# Recognition of the response regulator GraR by a nanobody

GraR from Jeotgalibaca porci is a response regulator, a class of protein used in bacterial two-component signalling. The site considered here combines helical surface, neighbouring loops and a little strand.

The target sequence, which may represent a single domain: MELTRNEFRILQLLMERKGSTVSREAMMTRLWEGDSFVDENTLTVNINRLRRKLEAAGLTDFITTKKGMGYLICT

The starting nanobody (VHH): QVQLVESGGGLVQAGGSLRLSCGASGTISSIYNMGWYRQASGKQRELVASILSSGSAGYADSVKGRFTISRDNAKNTVYLQMNSLKPEDTAVYYCKARRYLYRGDYSYWGQGTQVTVSS

The two are predicted to dock like this:
């Protein structure tokens, strides 16, 4: 499974906080700290691409959207 | 439901400074990101600077060290201090606000303010 730098950092943050909802703000902050200045539309695109790559790797519904709150990997 | 009002654009000589302001009104709860985009003639709109409700700020490489974004939460206003302006900074500057709610993810734009930097 081939992840871009942004996809990897998003997955890394979600895994670090597995079981807890991670806000879009927290995700953007992590990417900006890694010198990737993304806007909210780009964040959404990267999350969707990451989901598709995880699904292709057999991890269906691995990332949950918590509407109005953020994203979650369940324990 | 969110209205953004921009001000502070104008004509300035290269090396000069301008300060843009963007005030938000209406249903402003849950705004998590406010920022500035610009669009030069014949180009696509590009992200310039953005600030999160936490106060964390980010900048495009082309403006780092010259531009500073700040937020006054009491006034629901963001500012863009633009120093050491160059002719290539000439563009219409747009304020954007983003809300993330259970019902959806909503973007709001200001009307734009022209910044022209003469050589």
């Amino acid at each position: 499974m081939e992840l871009t730098r942004n996809e990897f950092r998003i997955l890394q943050l979600l895994m670090e906080r597995k079981g807890s909802t991670v806000s879009r703000e927290a995700m953007m902050t992590r990417l900006w700290e890694g010198d990737s200045f993304v806007d909210e539309n780009t964040l959404t695109v990267n999350i969707n691409r990451l989901r598709r790559k995880l699904e292709a790797a057999g991890l269906t519904d691995f990332i949950t959207t918590k509407k109005g709150m953020g994203y979650l990997i369940c324990t | 439901q969110v209205q953004l009002v921009e001000s502070g654009g104008g004509l300035v000589q290269a090396g000069g400074s301008l300060r843009l302001s963007c005030g938000a009104s209406g249903t402003i709860s849950s705004i998590y990101n406010m920022g500035w985009y610009r669009q030069a003639s014949g180009k696509q709109r590009e992200l310039v600077a953005s600030i999160l409700s936490s106060g964390s700020a980010g900048y495009a490489d082309s403006v780092k060290g010259r531009f500073t974004i700040s937020r006054d939460n009491a006034k629901n206003t963001v500012y863009l201090q633009m120093n050491s302006l160059k002719p290539e900074d000439t563009a219409v500057y747009y304020c954007k606000a983003r809300r993330y709610l259970y019902r959806g993810d909503y973007s709001y734009w200001g009307q734009g303010t022209q910044v022209t930097v003469s050589s």

All structures and effects described here are unverified predictions from a structural model. Numbering is sequential along each chain and follows no antibody scheme.

The target presents acidic groups at Glu25, Asp39 and Glu40, a basic one at Arg24, and a nonpolar patch formed by Met28, Trp32 and Phe37. The nanobody meets these with its binding loops (CDR1 to CDR3) and part of its framework, while CDR3 also reaches target Lys67, Gly68 and Met69. Each mutant is made from the best design so far, called the baseline, and compared with it. All mutations are in the binder.

## CDR3 and CDR1 around target Arg24

The first mutant combines Tyr100 to Gly with Leu101 to Asp, and our calculations indicate that the pair favors complex formation. In CDR3, Tyr100 rests against target Arg24, Gly68 and Met69, whereas glycine only grazes Gly68. Position 101 brushes target Lys67 and Gly68 as either residue, and binder Arg98 loses a hydrogen bond to target Asn41.

These diminished contacts do not explain the gain, and neither mutation can be credited alone. Both enter the baseline.

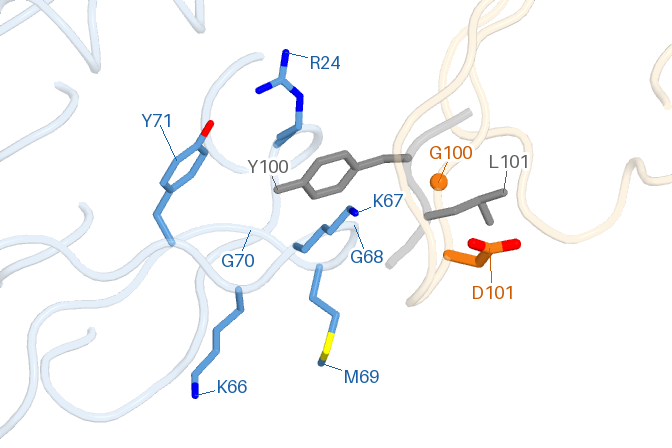
Tyr100 to Gly and Leu101 to Asp, with old side chains in gray, new ones in orange, and target residues including Arg24, Lys67, Gly68 and Met69 in blue. Dashes in these pictures mark polar contacts in a single prediction; the text follows the consensus of the predictions, so the two can differ.

Versus this baseline, the Tyr32 to Trp mutant is predicted to be a far weaker binder. Tyr32, in CDR1, hydrogen-bonds to target Arg24 and lies against Arg24, Glu25 and Glu40. With tryptophan, the model finds no reliable placement for the nanobody. The indole is larger and lacks the phenolic hydroxyl, so it plausibly suits this charged niche less well. Tyrosine stays.

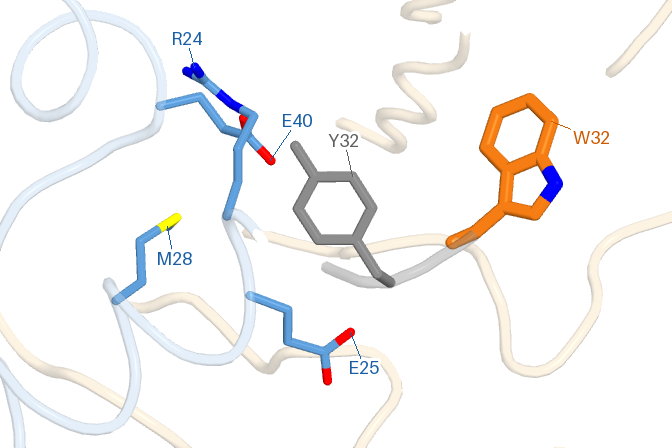
Tyr32 to Trp, with target Arg24, Glu25, Met28 and Glu40.

## CDR2 along the helical surface

Our model estimates that Ser56 to Pro boosts binding. This CDR2 position makes only glancing contact with target Thr29 and Trp32, before and after, but nearby binder Ser54 gains a hydrogen bond to target Glu25. Proline restricts the backbone, and may thereby hold the loop in a shape that presents Ser54 to the carboxylate. Pro56 is carried forward.

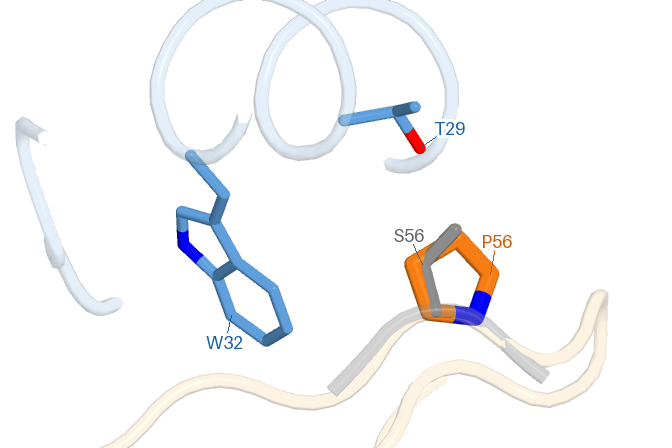
Ser56 to Pro, with target Thr29 and Trp32.

Should Ser53 to Ile and Tyr102 to Arg be adopted together, the target is expected to be held far more weakly. Ser53 hydrogen-bonds to target Glu25 through both backbone and side chain, while Tyr102 in CDR3 skims target Lys67. Neither replacement keeps a consistent contact. The nanobody shifts, and its Tyr32 loses the bond to target Arg24 and its packing against Arg24 and Glu40. Removal of the serine hydroxyl is a plausible cause, although the arginine may contribute. Neither mutation is kept.

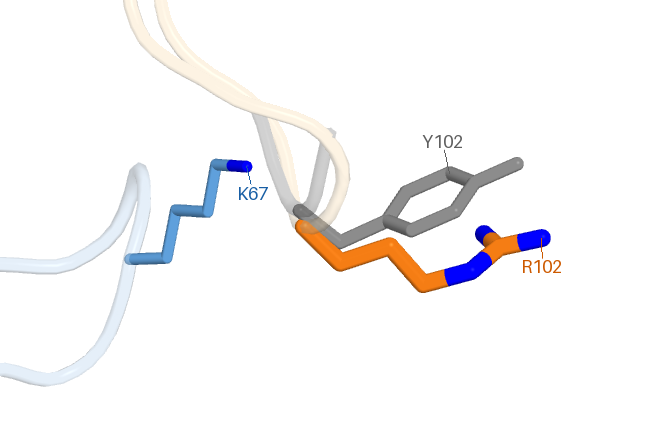
Tyr102 to Arg, with target Lys67.

## The partners of target Arg24 and Glu40

Applied to the baseline that now contains Pro56, Tyr32 to Trp strongly disfavors binding in the model. This time the new ring can be placed: it covers target Arg24, Glu25 and Glu40, as tyrosine does, and also reaches Met28. However, the hydrogen bond to Arg24 is gone. Binder Asn33 also loses its bond and packing with target Glu40, although binder Arg98 gains a salt bridge there. Extra surface apparently cannot make up for the disturbed hydrogen bonds, and the baseline stands.

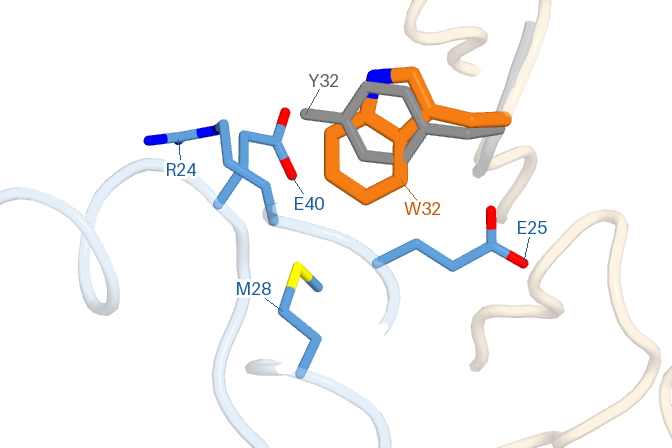
Tyr32 to Trp, shown among target Arg24, Glu25, Met28 and Glu40.

Asp105 to Tyr is predicted, relative to the baseline, to be detrimental to binding. Asp105, in CDR3, forms a salt bridge with target Arg24. Tyrosine instead lies against target Arg24 and Gly68 and hydrogen-bonds to the backbone of Met69 and Gly70.

Elsewhere, binder Tyr32 switches its hydrogen bond from target Arg24 to Glu40, which gains a salt bridge from binder Arg98 but loses packing from binder Asn33. The framework's Tyr37 loses its bond to target Asp39. The new contacts seem a poor exchange for the charge pair and the original network, so aspartate is retained.

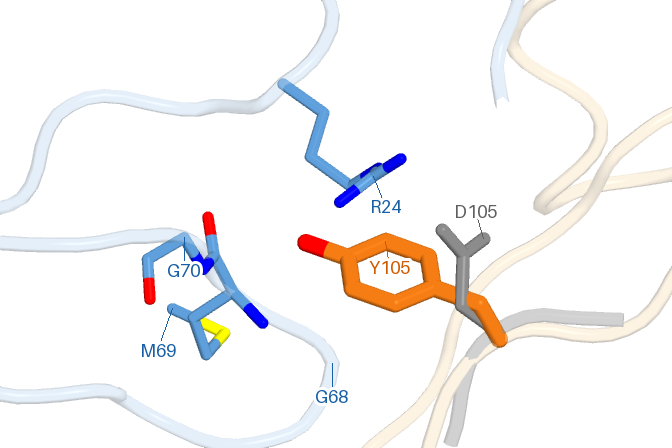
Asp105 to Tyr, with target Arg24, Gly68, Met69 and Gly70.

## CDR2 over the nonpolar patch

Our calculations indicate that Leu52 to Gln greatly disfavors complex formation. Leu52 nestles against target Glu25, Met28, Thr29 and Trp32, and the mutant yields no trustworthy arrangement of the complex. An amide would have to shed water to occupy this largely nonpolar spot, probably with little in return. Leucine remains.

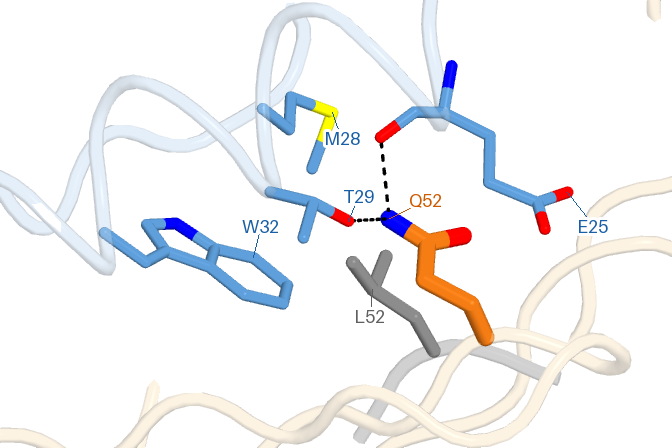
Leu52 to Gln, with target Glu25, Met28, Thr29 and Trp32.

Versus the baseline, a mutant carrying Ser50 to Ile and Gly104 to Arg is computed to be much the weaker binder. Ser50 fits against target Trp32 and Phe37, and Gly104 in CDR3 lightly touches target Lys67 and Gly68. With both enlarged, the model cannot settle on a binding mode. Crowding at either position could be responsible, as could a positive charge near Lys67. The pair is set aside.

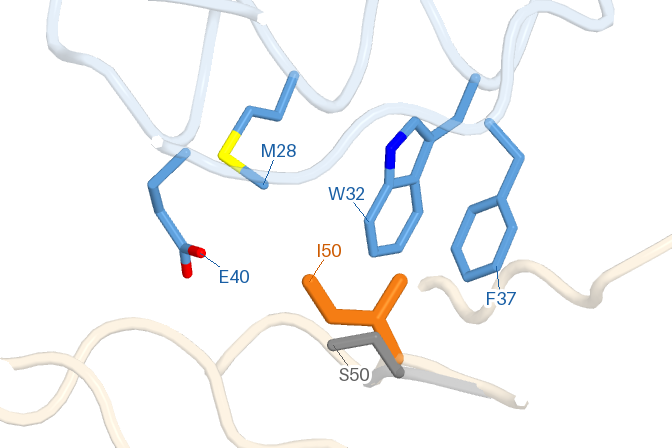
Ser50 to Ile, with the mutant laid onto the earlier design's pose beside target Met28, Trp32, Phe37 and Glu40.

Our model estimates that Ser50 to Glu together with Ser54 to Asn sharply diminishes binding. In the baseline, Ser50 meets the target's aromatic rings, and Ser54 bonds to target Glu25 through backbone and hydroxyl. No dependable structure emerges for the mutant. Burying a carboxylate against the rings would probably be costly, but the change at position 54 may matter too. Both serines stay.

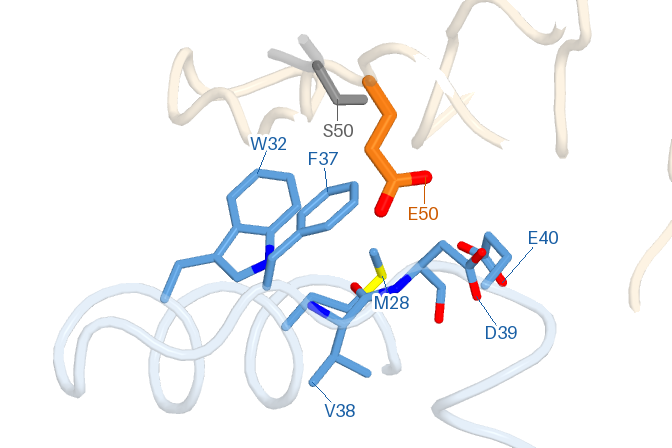
Ser50 to Glu, with target residues including Trp32, Phe37, Asp39 and Glu40.

## CDR3 and the edge of CDR2

Should Arg103 to Trp be adopted, the target is predicted to be held about as tightly as before. Arg103 hydrogen-bonds to target Lys67 through its own backbone, whereas tryptophan merely brushes that residue. This suggests that neither the bond nor the arginine side chain is essential. The baseline is unchanged.

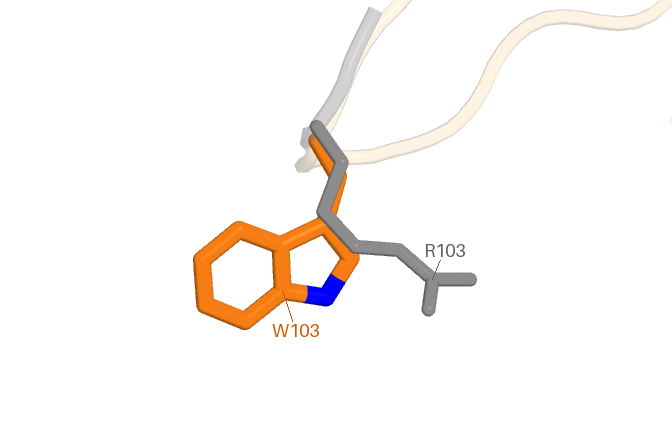
Arg103 to Trp, with no target residue close enough to be drawn.

Applied to the same baseline, Arg103 to Gly favors binding in our calculations. Glycine also gives up the bond to target Lys67 and keeps only a slight contact. Its neighbours, however, engage: binder Asp101 forms a backbone-to-backbone hydrogen bond with target Gly68, and binder Tyr102 settles against target Met69. Since tryptophan removes the same charge without benefit, the likelier explanation is that glycine's backbone freedom lets the loop fit better. Gly103 joins the baseline.

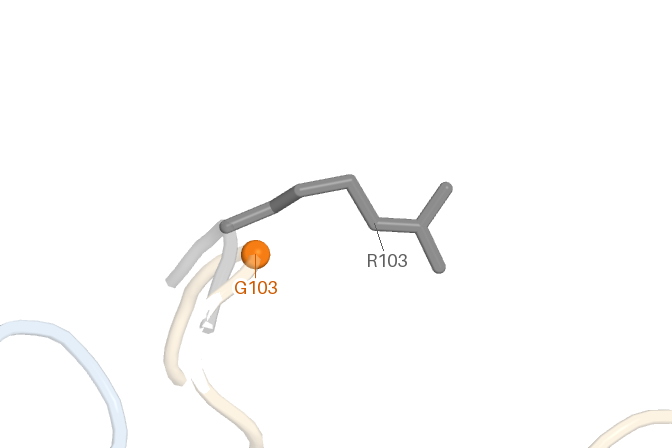
Arg103 to Gly, with no target residue within drawing range.

The combination of Pro56 to Ile and Arg98 to Gly is expected, relative to this new baseline, to be highly detrimental to binding. Isoleucine presses against target Thr29 and Trp32, which proline only grazes. Glycine removes a positive charge close to target Arg24, but also most of the packing that Arg98 makes with target Glu40. Binder Tyr32 loses its packing on Glu40 as well, and binder Tyr102 moves from target Met69 to Lys67.

The loss may reflect poorer support around Glu40, removal of the proline's restraint, or both. Neither mutation is carried forward.

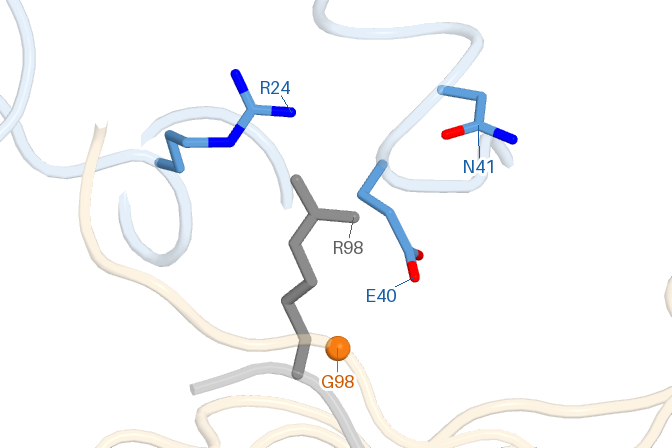
Arg98 to Gly, with target Arg24, Glu40 and Asn41.

Our calculations indicate that Asp105 to Gly strongly disfavors complex formation. The salt bridge to target Arg24 disappears, and glycine makes no lasting contact. Binder Tyr32 loses its bond and packing with Arg24, and binder Asp101 its backbone bond with target Gly68, while binder Pro56 gains packing on target Thr29. The aspartate appears to organize the interactions around it, and it is kept.

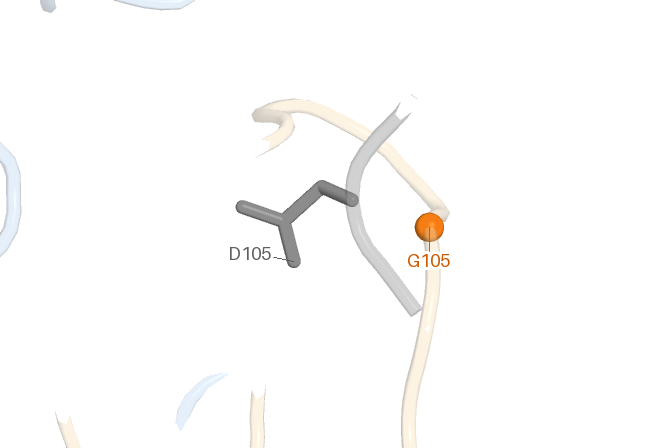
Asp105 to Gly, with the old binder laid onto the new pose and no target residue near enough to be drawn.

Versus the baseline, the Pro56 to Tyr mutant is predicted to be the weaker binder. In place of proline's light touch on target Thr29 and Trp32, the ring lies against Trp32 and Glu33. Yet binder Leu52 loses its packing on target Met28, and the bond from binder Ser54 to target Glu25, which arrived with proline, is lost. Position 56 seems to matter more for loop shape than for direct contact. Proline stays.

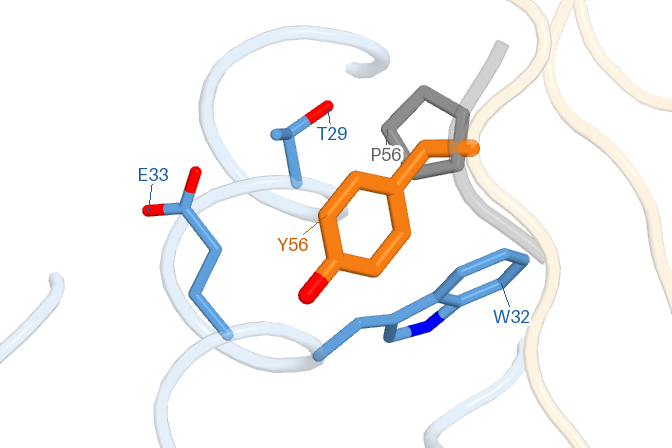
Pro56 to Tyr, with target Thr29, Trp32 and Glu33.

## The helical face from target Arg24 to Trp32

Our model estimates that Ser53 to Gly greatly diminishes binding. The backbone bond to target Glu25 survives, but the side-chain bond is lost. Target Glu40 also loses packing from binder Tyr32 and a hydrogen bond from binder Asn33, while gaining a salt bridge with binder Arg98. The backbone bond alone appears insufficient, and glycine may also loosen the loop. Serine is retained.

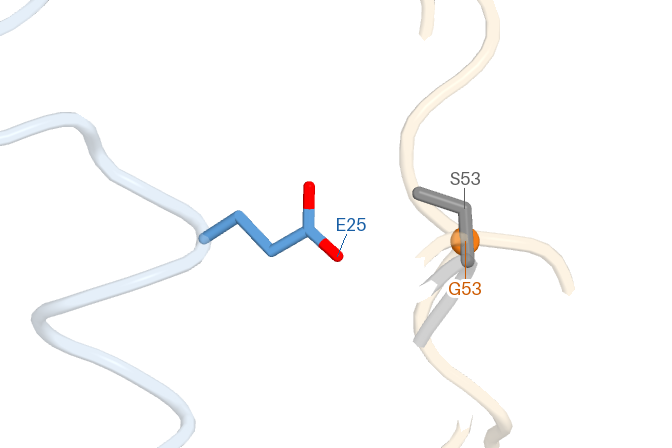
Ser53 to Gly, with target Glu25.

Should Asp105 to Asn be adopted, the modelled hold on the target becomes far weaker. Asparagine rests against target Gly68 and forms no salt bridge with Arg24. Because it is nearly the size and shape of aspartate, this is the clearest indication that the charge itself matters, consistent with the tyrosine and glycine mutants. Asp105 remains.

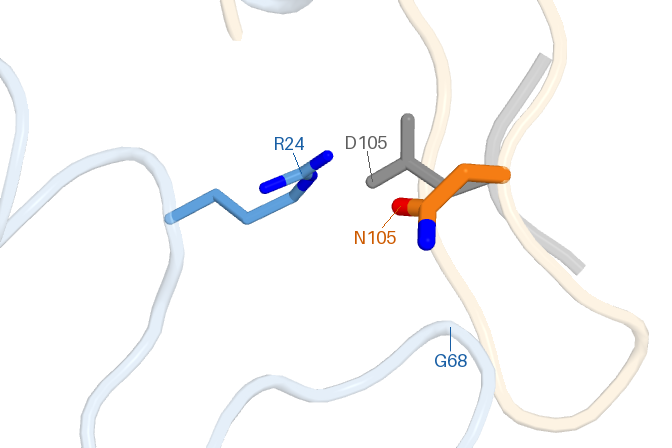
Asp105 to Asn, with target Arg24 and Gly68.

Applied to the baseline, Leu52 to Ala is computed to disfavor binding severely. Leucine spans target Glu25, Met28, Thr29 and Trp32, and with alanine the nanobody has no well-defined position. Taken with the glutamine mutant, this suggests that the patch needs both bulk and nonpolar character. Leucine is kept.

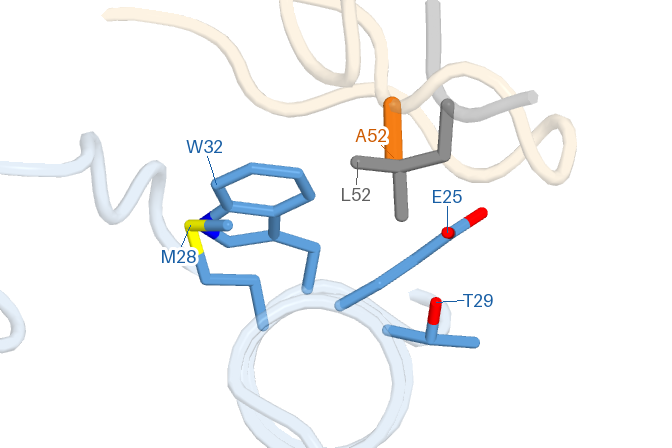
Leu52 to Ala, with target Glu25, Met28, Thr29 and Trp32.

Ser53 to Met is predicted, relative to the baseline, to be very detrimental to binding. Methionine only skims target Glu25, keeping neither the backbone nor the side-chain bond of serine. Binder Tyr32 loses its bond to target Arg24 and its packing on Glu40. That glutamate again loses its bond from binder Asn33 and gains a salt bridge with binder Arg98. Every replacement tried at position 53 lacks a hydroxyl, which points to a need for a small hydrogen-bond donor. The baseline stands.

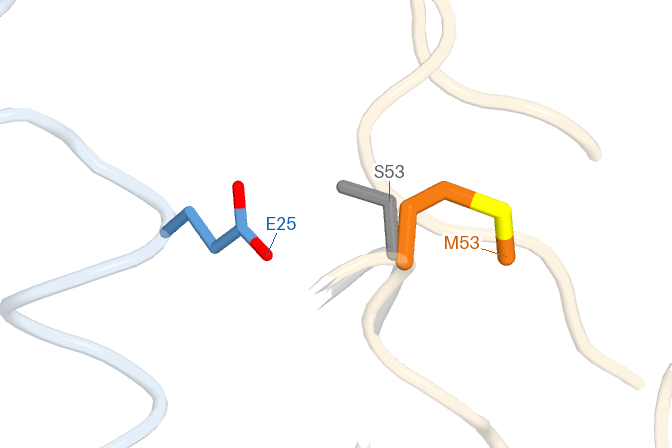
Ser53 to Met, with target Glu25.

## The interface as a whole

The best design carries Ser56 to Pro, Tyr100 to Gly, Leu101 to Asp and Arg103 to Gly. It is predicted to bind far better than the starting nanobody, and its interface is modelled with confidence.

Its sequence: QVQLVESGGGLVQAGGSLRLSCGASGTISSIYNMGWYRQASGKQRELVASILSSGPAGYADSVKGRFTISRDNAKNTVYLQMNSLKPEDTAVYYCKARRGDYGGDYSYWGQGTQVTVSS

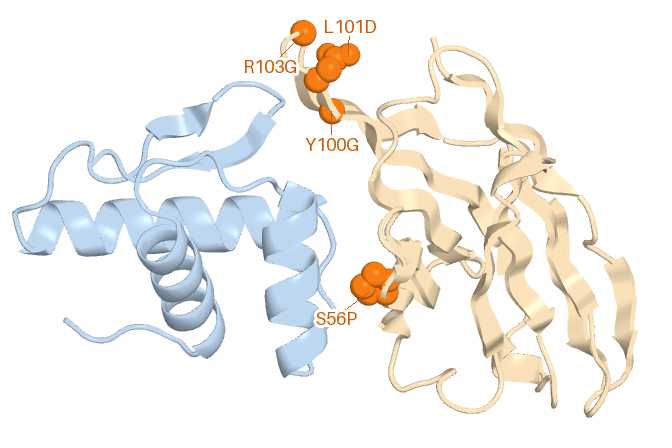
The whole final complex, with the target in pale blue, the binder in pale orange and the side chains that differ from the start as orange spheres.

The predictions favor a binder that gives the target's charged groups well-matched partners. Target Arg24 is best served by a carboxylate at binder position 105 and a tyrosine at 32, and target Glu25 by the serines at 53 and 54, with firmer evidence for 53. Target Glu40 is met by binder Tyr32, Asn33, Lys96 and Arg98, while framework Tyr37 and Leu47 cover target Asp39 and Phe37. Of this last group, only Tyr32 is tested by a single mutation.

Over the nonpolar patch, the model prefers leucine at binder position 52 and probably a small residue at 50. At the margins it rewards residues that seem to act through loop shape: proline at 56, glycine at 103, and Gly100 with Asp101 as a pair.

The predictions argue against neutralizing binder Asp105, removing the hydroxyl of Ser53, or making Leu52 smaller or polar. They also discourage larger aromatic side chains at binder positions 32, 56 and 105, where added contact comes at the expense of existing hydrogen bonds or charge pairing.